# Mutating a nanobody against a DUF4198 protein

The target was a DUF4198 domain-containing protein from a Solirubrobacterales bacterium, possibly a single domain of a larger protein. Its binding site consisted mostly of loops, with one strand residue, and was largely nonpolar apart from an arginine.

Target sequence: MPATFVIRAGERLSPSSVSSPAFLAVQLTVVSADGRPHRGLLRAPKAYSLSVASGGRASVLVPGLRAGRYGLEIDGARRGTLIIGAAPGP

Starting nanobody: QVQLQESGGGLVQAGGSLRLSCAASGNIYRIYAMGWYRQAPGKEREFVAGITSDGDTDYADSVKGRFTISRDNAKNTVYLQMNSLKPEDTAVYYCAVVASLRGLPSRFSTYWGQGTQVTVSS

Folding the sequences together gives this model.
């Protein structure tokens, strides 16, 4: 199951949230579209890190997660959310 | 490289019970998660229940309190105990397993069973 976030100018993540099914494997991808290198970190029970080259992309495999909202940090700041399953809304 | 064998489906009257089983076999290094999805005619496949390797469980709201997921790690088998069945539970039930293969421990995939039919008559 793919989940892709694109880093835009001004450190904006597009989309800011992506939904994926619960308890299934997810391929998390982060794309640098602002011409700068970045580090991504998904805050799940195990942290998943990505090193994204300037103008490049990086992917990591995330094993099945229980339903919930998991923060994606870009360069140490929470910029996005991976929504797993039909987690209760805001 | 991973085979899933589902069993336990069938026809049951409303209010009845069924227990589904899904046994995973093959060149498995590690199982990360196991679960059940279902698909009724004309509908999209939907989540029913899941369990992580750490034993954390979740259920769809429509089945909470009626269905229980459990696992037997020695047999690489996941179970779904379905109680108080309703006609709305009628669907093909699919087992899903997230596993890595021996020799490729950092590469894991989702594997799906063939599906087992559950039919609940009123």
């Amino acid at each position: 199951m793919p989940a892709t976030f694109v880093i835009r100018a001004g450190e904006r993540l597009s989309p800011s949230s992506v939904s994926s099914p619960a308890f299934l494997a997810v391929q998390l991808t982060v794309v640098s579209a602002d011409g700068r290198p970045h580090r991504g970190l998904l805050r799940a029970p195990k942290a998943y890190s990505l090193s994204v080259a300037s103008g490049g992309r990086a992917s990591v495999l995330v094993p099945g997660l229980r339903a919930g909202r998991y923060g994606l940090e870009i360069d140490g700041a929470r910029r996005g959310t991976l929504i797993i399953g039909a987690a209760p809304g805001p | 490289q991973v085979q899933l064998q589902e069993s336990g489906g069938g026809l049951v009257q409303a209010g009845g019970s069924l227990r589904l089983s899904c046994a995973a076999s093959g060149n498995i290094y590690r199982i990360y998660a196991m679960g059940w999805y279902r698909q009724a005619p004309g509908k999209e496949r939907e989540f029913v229940a899941g369990i992580t390797s750490d034993g954390d469980t979740d259920y769809a709201d429509s089945v909470k309190g009626r269905f229980t997921i459990s696992r037997d790690n020695a047999k690489n088998t996941v179970y779904l105990q379905m109680n108080s069945l309703k006609p709305e539970d009628t669907a093909v039930y699919y087992c899903a397993v997230v596993a890595s293969l021996r020799g490729l421990p950092s590469r894991f995939s989702t594997y799906w069973g063939q599906g087992t039919q559950v039919t609940v008559s009123s």

Numbering runs sequentially along each chain rather than by an antibody scheme. Nothing was assayed, and every structure and effect on binding was a model's prediction.

Initially, the nanobody's framework and CDR2 loop flanked target Phe23, and CDR2 also reached target Arg66. Framework and CDR3 residues met target Leu24, while CDR3 and CDR1 covered the patch formed by target Ala25, Leu61 and Pro63. Each candidate was made by mutating the best nanobody so far, called the reference.

## 1. Positions 57 and 96

The verdict on tyrosine in place of Thr57 and threonine in place of Ala96 was better predicted binding. In CDR3, Ala96 had only grazed target Leu24, whereas the larger threonine packed against it, as binder Thr110 now did too. Tyr57, in CDR2, stayed at the fringe of target Phe23 and Arg66. Tighter packing around the leucine may have outweighed the contacts that binder Asp58 lost with target Arg66 and Ala67. This candidate became the reference.

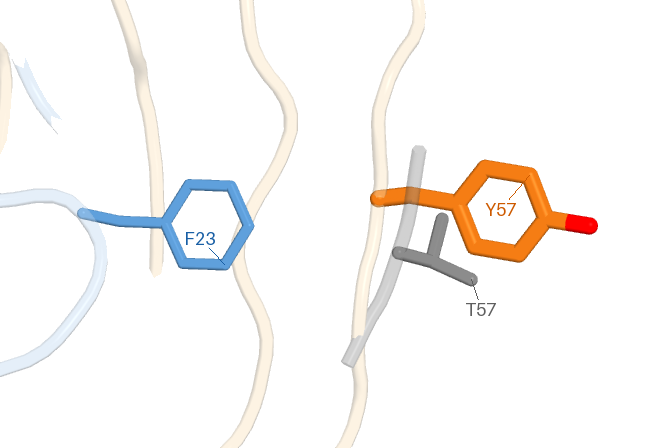
Tyrosine in place of Thr57 near target Phe23, with the old side chain gray, the new one orange and the target blue. The close-ups each come from a single predicted structure, whose polar contacts are dashed; a bond that most other predictions lack is treated as absent in the text.

## 2. Positions 51 and 96

As a result of leucine in place of Ile51 and glycine in place of Thr96, much predicted affinity was lost. Either residue at CDR2 position 51 only brushed target Phe23. Glycine, having no side chain, gave up the packing on target Leu24, which seemed the likelier cause. Neither mutation was kept.

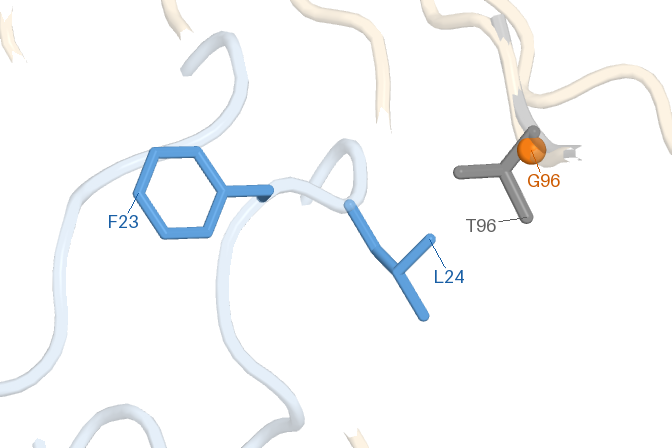
Glycine in place of Thr96, with target Phe23 and Leu24.

## 3. Positions 29, 108 and 109

In the modelled complex, the candidate with phenylalanine in place of Tyr29, methionine in place of Phe108 and aspartate in place of Ser109 bound more favorably than the reference. The flexible methionine in CDR3 still packed against target Ala25, Leu61 and Pro63, though no longer Val62. Position 29 stayed off the interface, and 109 at its edge. Binder Asp58 lost its salt bridge to target Arg66, and binder Thr110 its packing on target Leu24, so the contacts did not explain the gain. All three mutations were carried forward.

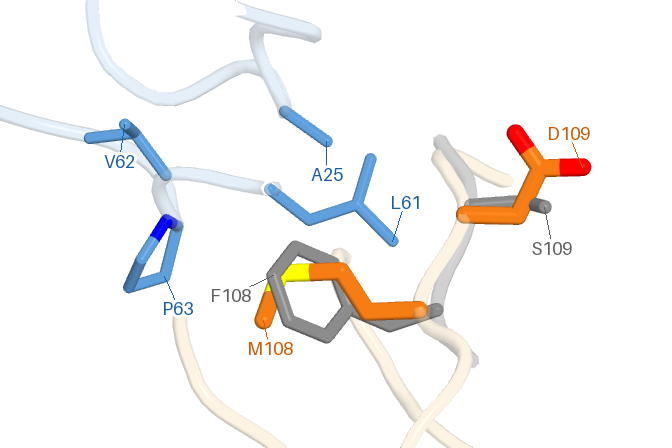
Methionine in place of Phe108 and aspartate in place of Ser109, with target Ala25, Leu61, Val62 and Pro63.

## 4. Positions 50, 58 and 108

The predicted outcome of phenylalanine in place of both Gly50 and Asp58, with leucine in place of Met108, was a large loss. No reliable binding arrangement emerged. Both CDR2 positions had bordered target Phe23, so two added rings may have crowded it. The reference stood.

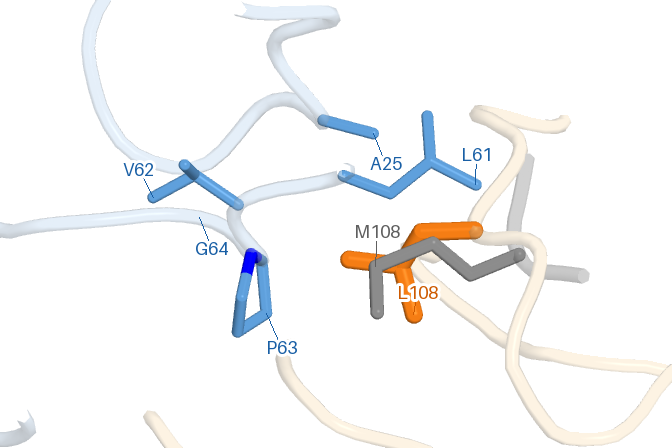
Leucine in place of Met108, overlaid on the reference pose near target Ala25, Leu61 and Pro63.

## 5. Positions 33 and 50

The candidate with proline in place of Ala33 and tyrosine in place of Gly50 was predicted to bind far worse. Both original residues were small and lightly touched target Phe23. The model could not place this nanobody with confidence; tyrosine may have lacked room, or proline may have strained the CDR1 backbone. The pair was discarded.

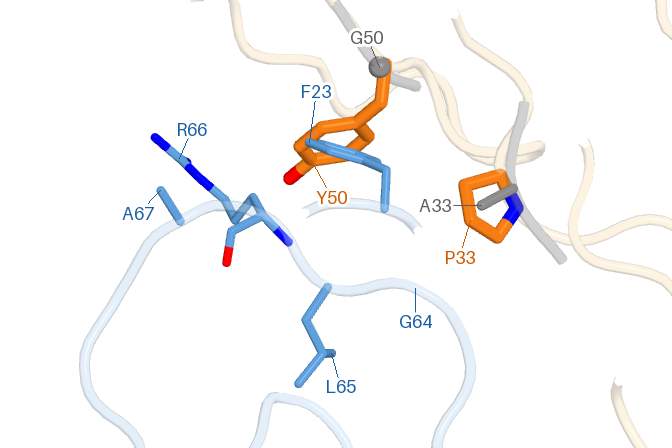
Proline in place of Ala33 and tyrosine in place of Gly50, overlaid on the reference pose near target Phe23, Gly64 and Arg66.

## 6. Position 57

With phenylalanine in place of Tyr57, predicted affinity scarcely moved. Either ring made only glancing contact with target Phe23 and Arg66, suggesting that the tyrosine hydroxyl contributed little. The reference kept its tyrosine.

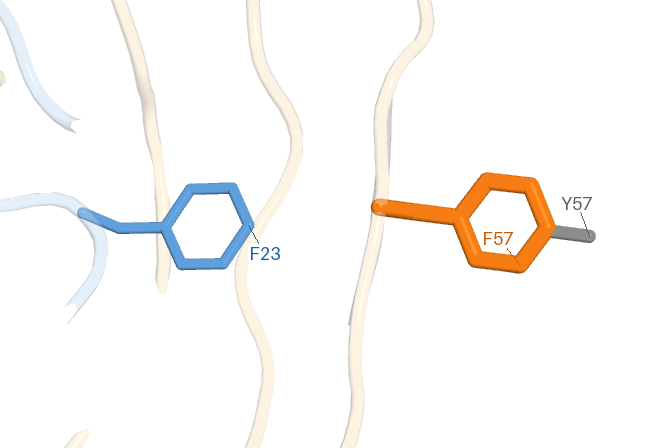
Phenylalanine in place of Tyr57, beside target Phe23.

## 7. Positions 33, 58 and 98

The verdict on aspartate in place of Ala33, tyrosine in place of Asp58 and glutamine in place of Val98 was much worse predicted binding. Asp33 hydrogen-bonded to the target backbone at Ala25 and Gly64, Gln98 did so at Ala25, and Tyr58 packed against target Phe23 and Arg66. However, the nanobody shifted: its Tyr37 left target Pro21 and Leu24, and its Tyr32 left target Pro63. The new bonds perhaps failed to repay that disruption and the cost of stripping water from polar groups. None was retained.

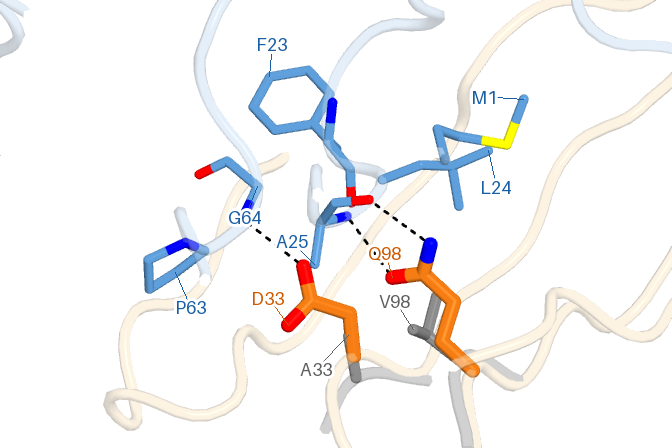
Glutamine in place of Val98 and aspartate in place of Ala33 near target Leu24, Ala25 and Gly64, with the old binder overlaid on the new pose.

## 8. Positions 52 and 58

As a result of aspartate in place of Thr52 and phenylalanine in place of Asp58, computed affinity fell sharply. Thr52 had packed against target Phe23, but aspartate, a poor partner for an aromatic face, hardly reached it. Phe58 met target Phe23 and Ala67 but removed a negative charge near target Arg66, with which binder Asp56 also lost contact. Either mutation could have been responsible, and both were dropped.

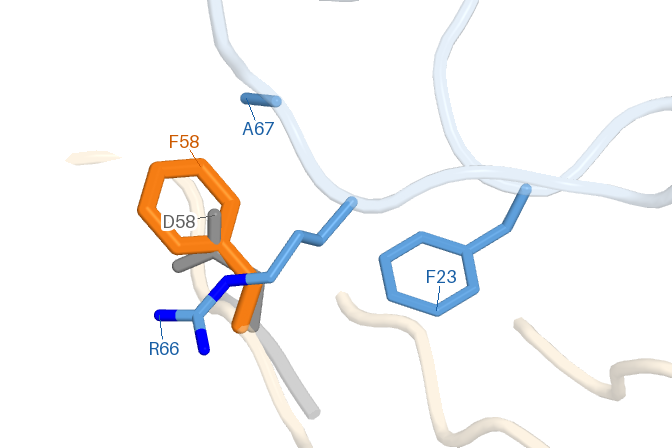
Phenylalanine in place of Asp58, with target Phe23, Arg66 and Ala67.

## 9. Positions 30, 98 and 108

In the modelled complex, the candidate with serine in place of Arg30, alanine in place of Val98 and phenylalanine in place of Met108 bound less favorably than the reference. Position 30 made no lasting contact. The shorter Ala98 lost target Leu24, while Phe108 traded target Pro63 for Val26 and Gln27. These losses may have outweighed a new salt bridge from binder Asp56 to target Arg66. The reference was unchanged.

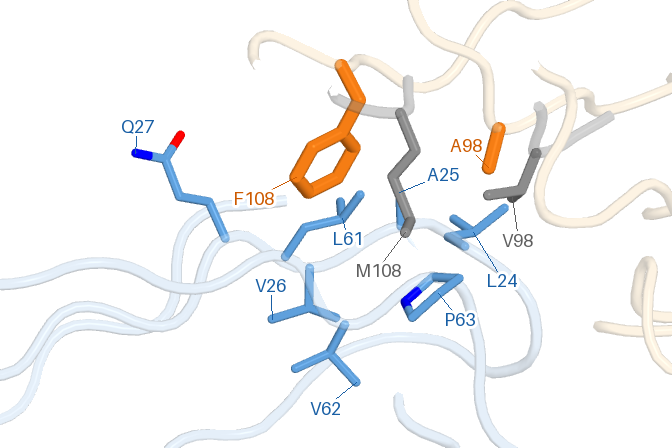
Phenylalanine in place of Met108 and alanine in place of Val98, with target Leu24 through Gln27, Leu61 and Pro63.

## 10. Positions 50 and 51

The predicted outcome of aspartate in place of Gly50 and leucine in place of Ile51 was a severe loss, with no dependable pose. Like the earlier rings, aspartate added bulk beside target Phe23, and it brought a charge too. Leucine at 51 had also appeared in a poor candidate, however, so the cause remained ambiguous. Neither was adopted.

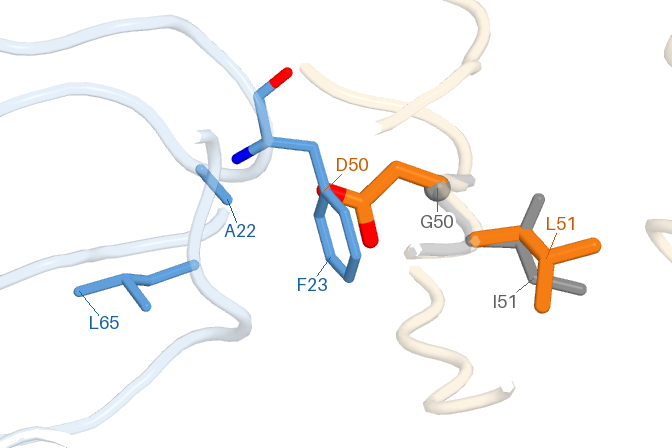
Aspartate in place of Gly50 and leucine in place of Ile51, overlaid on the reference pose near target Ala22, Phe23 and Leu65.

## 11. Position 108

The candidate with glycine in place of Met108 was predicted to bind better. Methionine had packed against target Ala25, Leu61 and Pro63, while glycine merely skimmed Leu61. Binder Tyr32 now packed against that leucine, and binder Asp56 exchanged simple packing on target Arg66 for a salt bridge. Removing the side chain may have let neighboring loops settle more favorably. This became the reference.

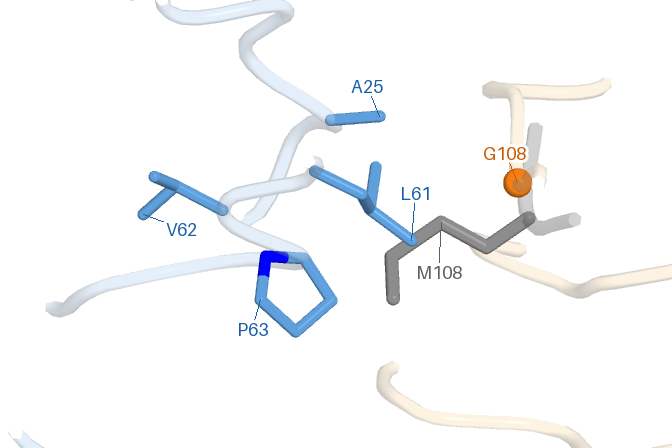
Glycine in place of Met108, with target Ala25, Leu61, Val62 and Pro63.

## 12. Positions 32 and 108

With serine in place of Tyr32 and glutamate in place of Gly108, predicted affinity moved steeply downward. The CDR1 ring had covered target Leu61 and Pro63, whereas serine only brushed Pro63 and Gly64. Glutamate put a charge beside this nonpolar patch without packing on it, and the salt bridge from binder Asp56 disappeared. Both mutations plausibly hurt, and neither was kept.

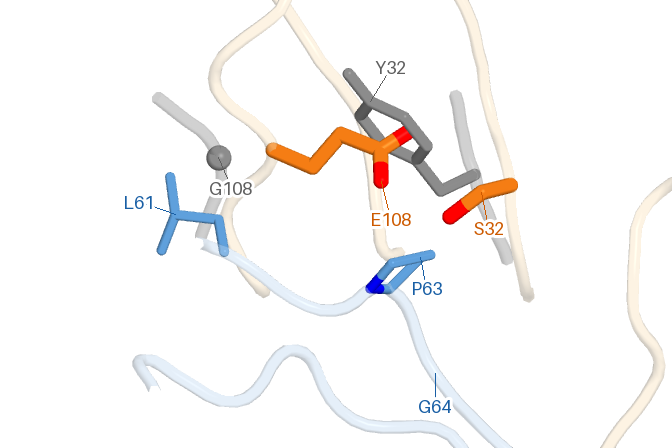
Serine in place of Tyr32 and glutamate in place of Gly108, with target Leu61, Pro63 and Gly64.

## 13. Positions 56 and 96

The verdict on threonine in place of Asp56 and glutamate in place of Thr96 was far weaker predicted binding. No trustworthy complex was obtained. Neutral threonine could not form the salt bridge to target Arg66, and glutamate introduced a charge where Thr96 had packed on target Leu24. Either might have sufficed, and the reference stood.

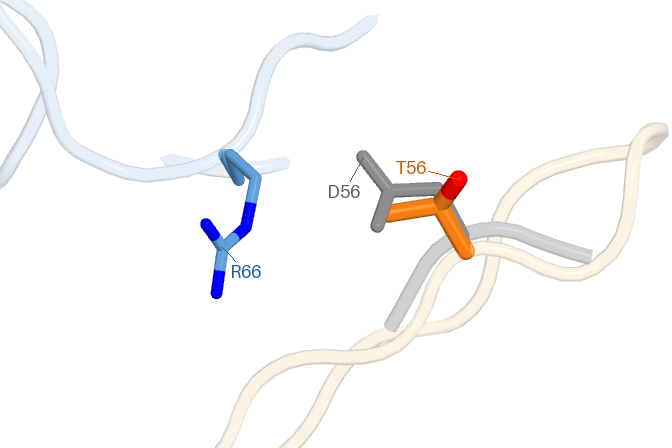
Threonine in place of Asp56, overlaid on the reference pose beside target Arg66.

## 14. Positions 96 and 108

As a result of tyrosine in place of both Thr96 and Gly108, a great deal of predicted affinity was lost. The pose was too uncertain to interpret. Since position 108 had accommodated a ring in the starting design, crowding against target Leu24 at position 96 seemed the stronger suspect. Both mutations were set aside.

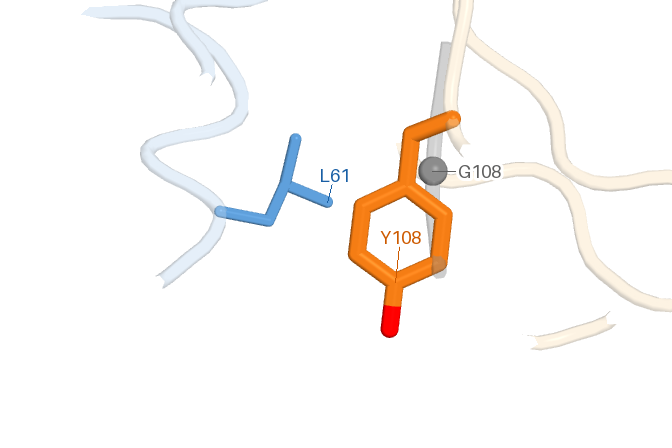
Tyrosine in place of Gly108, beside target Leu61.

## 15. Position 52

In the modelled complex, the candidate with glutamine in place of Thr52 bound less favorably than the reference. Glutamine preserved the packing on target Phe23 and added a hydrogen bond to the backbone of target Gly64. Immobilizing and dehydrating the longer side chain may have cost more than that bond returned. Threonine was retained.

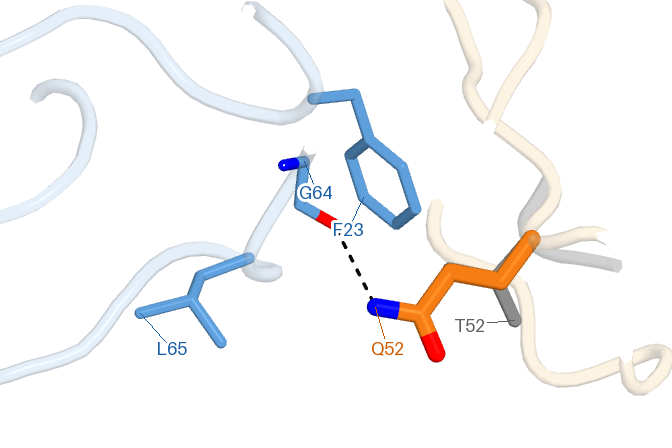
Glutamine in place of Thr52, with target Phe23, Gly64 and Leu65.

## 16. Position 98

The predicted outcome of isoleucine in place of Val98 was a large loss. Both residues packed against target Leu24, Ala25 and Pro63, but with isoleucine, binder Thr96 lost its packing on Leu24. One extra carbon apparently disturbed an already snug fit. Valine stayed.

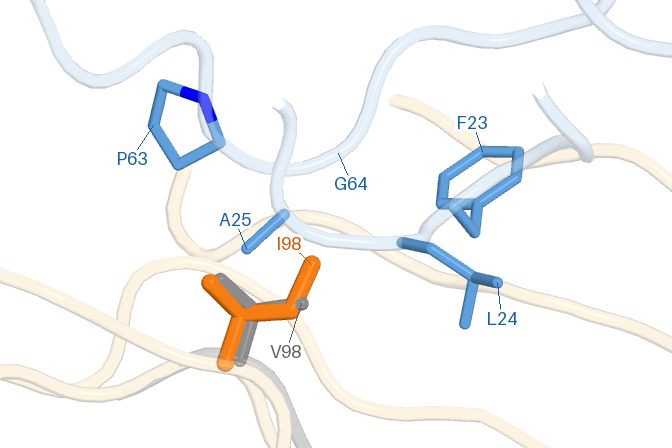
Isoleucine in place of Val98, with target Leu24, Ala25 and Pro63.

## 17. Position 57

The candidate with threonine in place of Tyr57 was predicted to bind worse. This reversal left the slight contacts with target Phe23 and Arg66 intact, but neighboring binder Asp56 lost its salt bridge. A ring at 57 may therefore have helped indirectly by positioning CDR2, consistent with phenylalanine serving about as well. Tyrosine was kept.

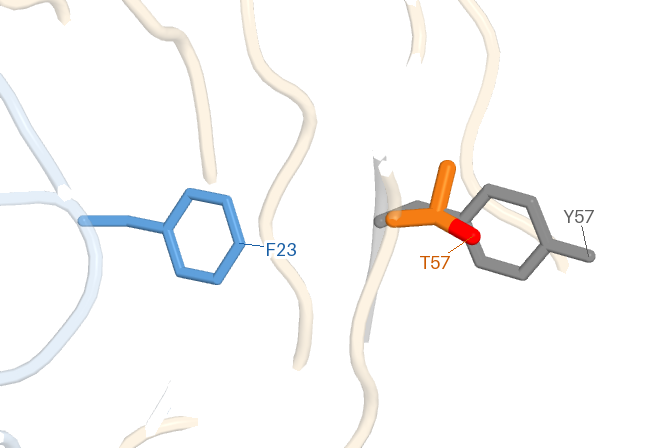
Threonine in place of Tyr57, beside target Phe23.

## What the predictions favored

The best design was candidate 11, which differed from the start by Phe29, Tyr57, Thr96, Gly108 and Asp109. It was predicted to bind far better, with a confidently modelled interface.

Final nanobody: QVQLQESGGGLVQAGGSLRLSCAASGNIFRIYAMGWYRQAPGKEREFVAGITSDGDYDYADSVKGRFTISRDNAKNTVYLQMNSLKPEDTAVYYCTVVASLRGLPSRGDTYWGQGTQVTVSS

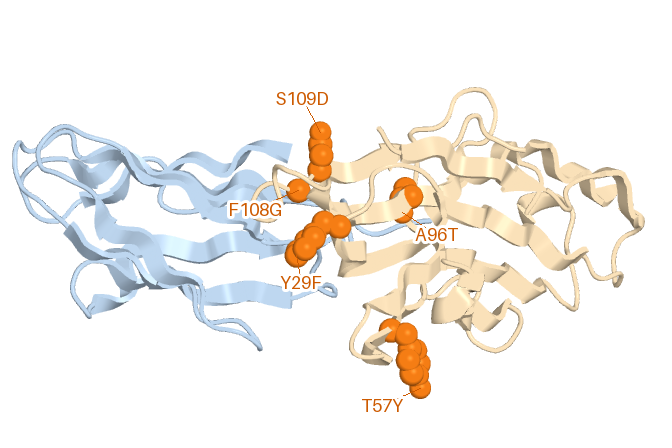
The final complex, with the target pale blue, the binder pale orange and side chains that differ from the start as orange spheres.

The predictions favored close nonpolar packing around target Leu24, supplied by binder Tyr37, Thr96, Val98, Thr110 and Trp112. Compact, branched side chains suited positions 96 and 98, and even isoleucine seemed too large at 98. Binder Tyr37 and Thr110 also hydrogen-bonded to the target backbone at Ala22 and Ala25, respectively.

Target Phe23 was best met by binder Phe47, Thr52 and Asp58, with glycine left at 50, although replacements for that glycine were never tested alone. Target Arg66 paired with aspartates at binder positions 56 and 58, apparently helped by an aromatic residue at 57. Over target Leu61 and Pro63, the models favored a ring at binder position 32 and glycine rather than methionine at 108.

The changes to avoid, by these predictions, were added bulk beside target Phe23 and Leu24, new charges against the nonpolar patches, and loss of the acids near target Arg66. Extra hydrogen bonds were no guarantee of better predicted binding, particularly when they displaced existing packing.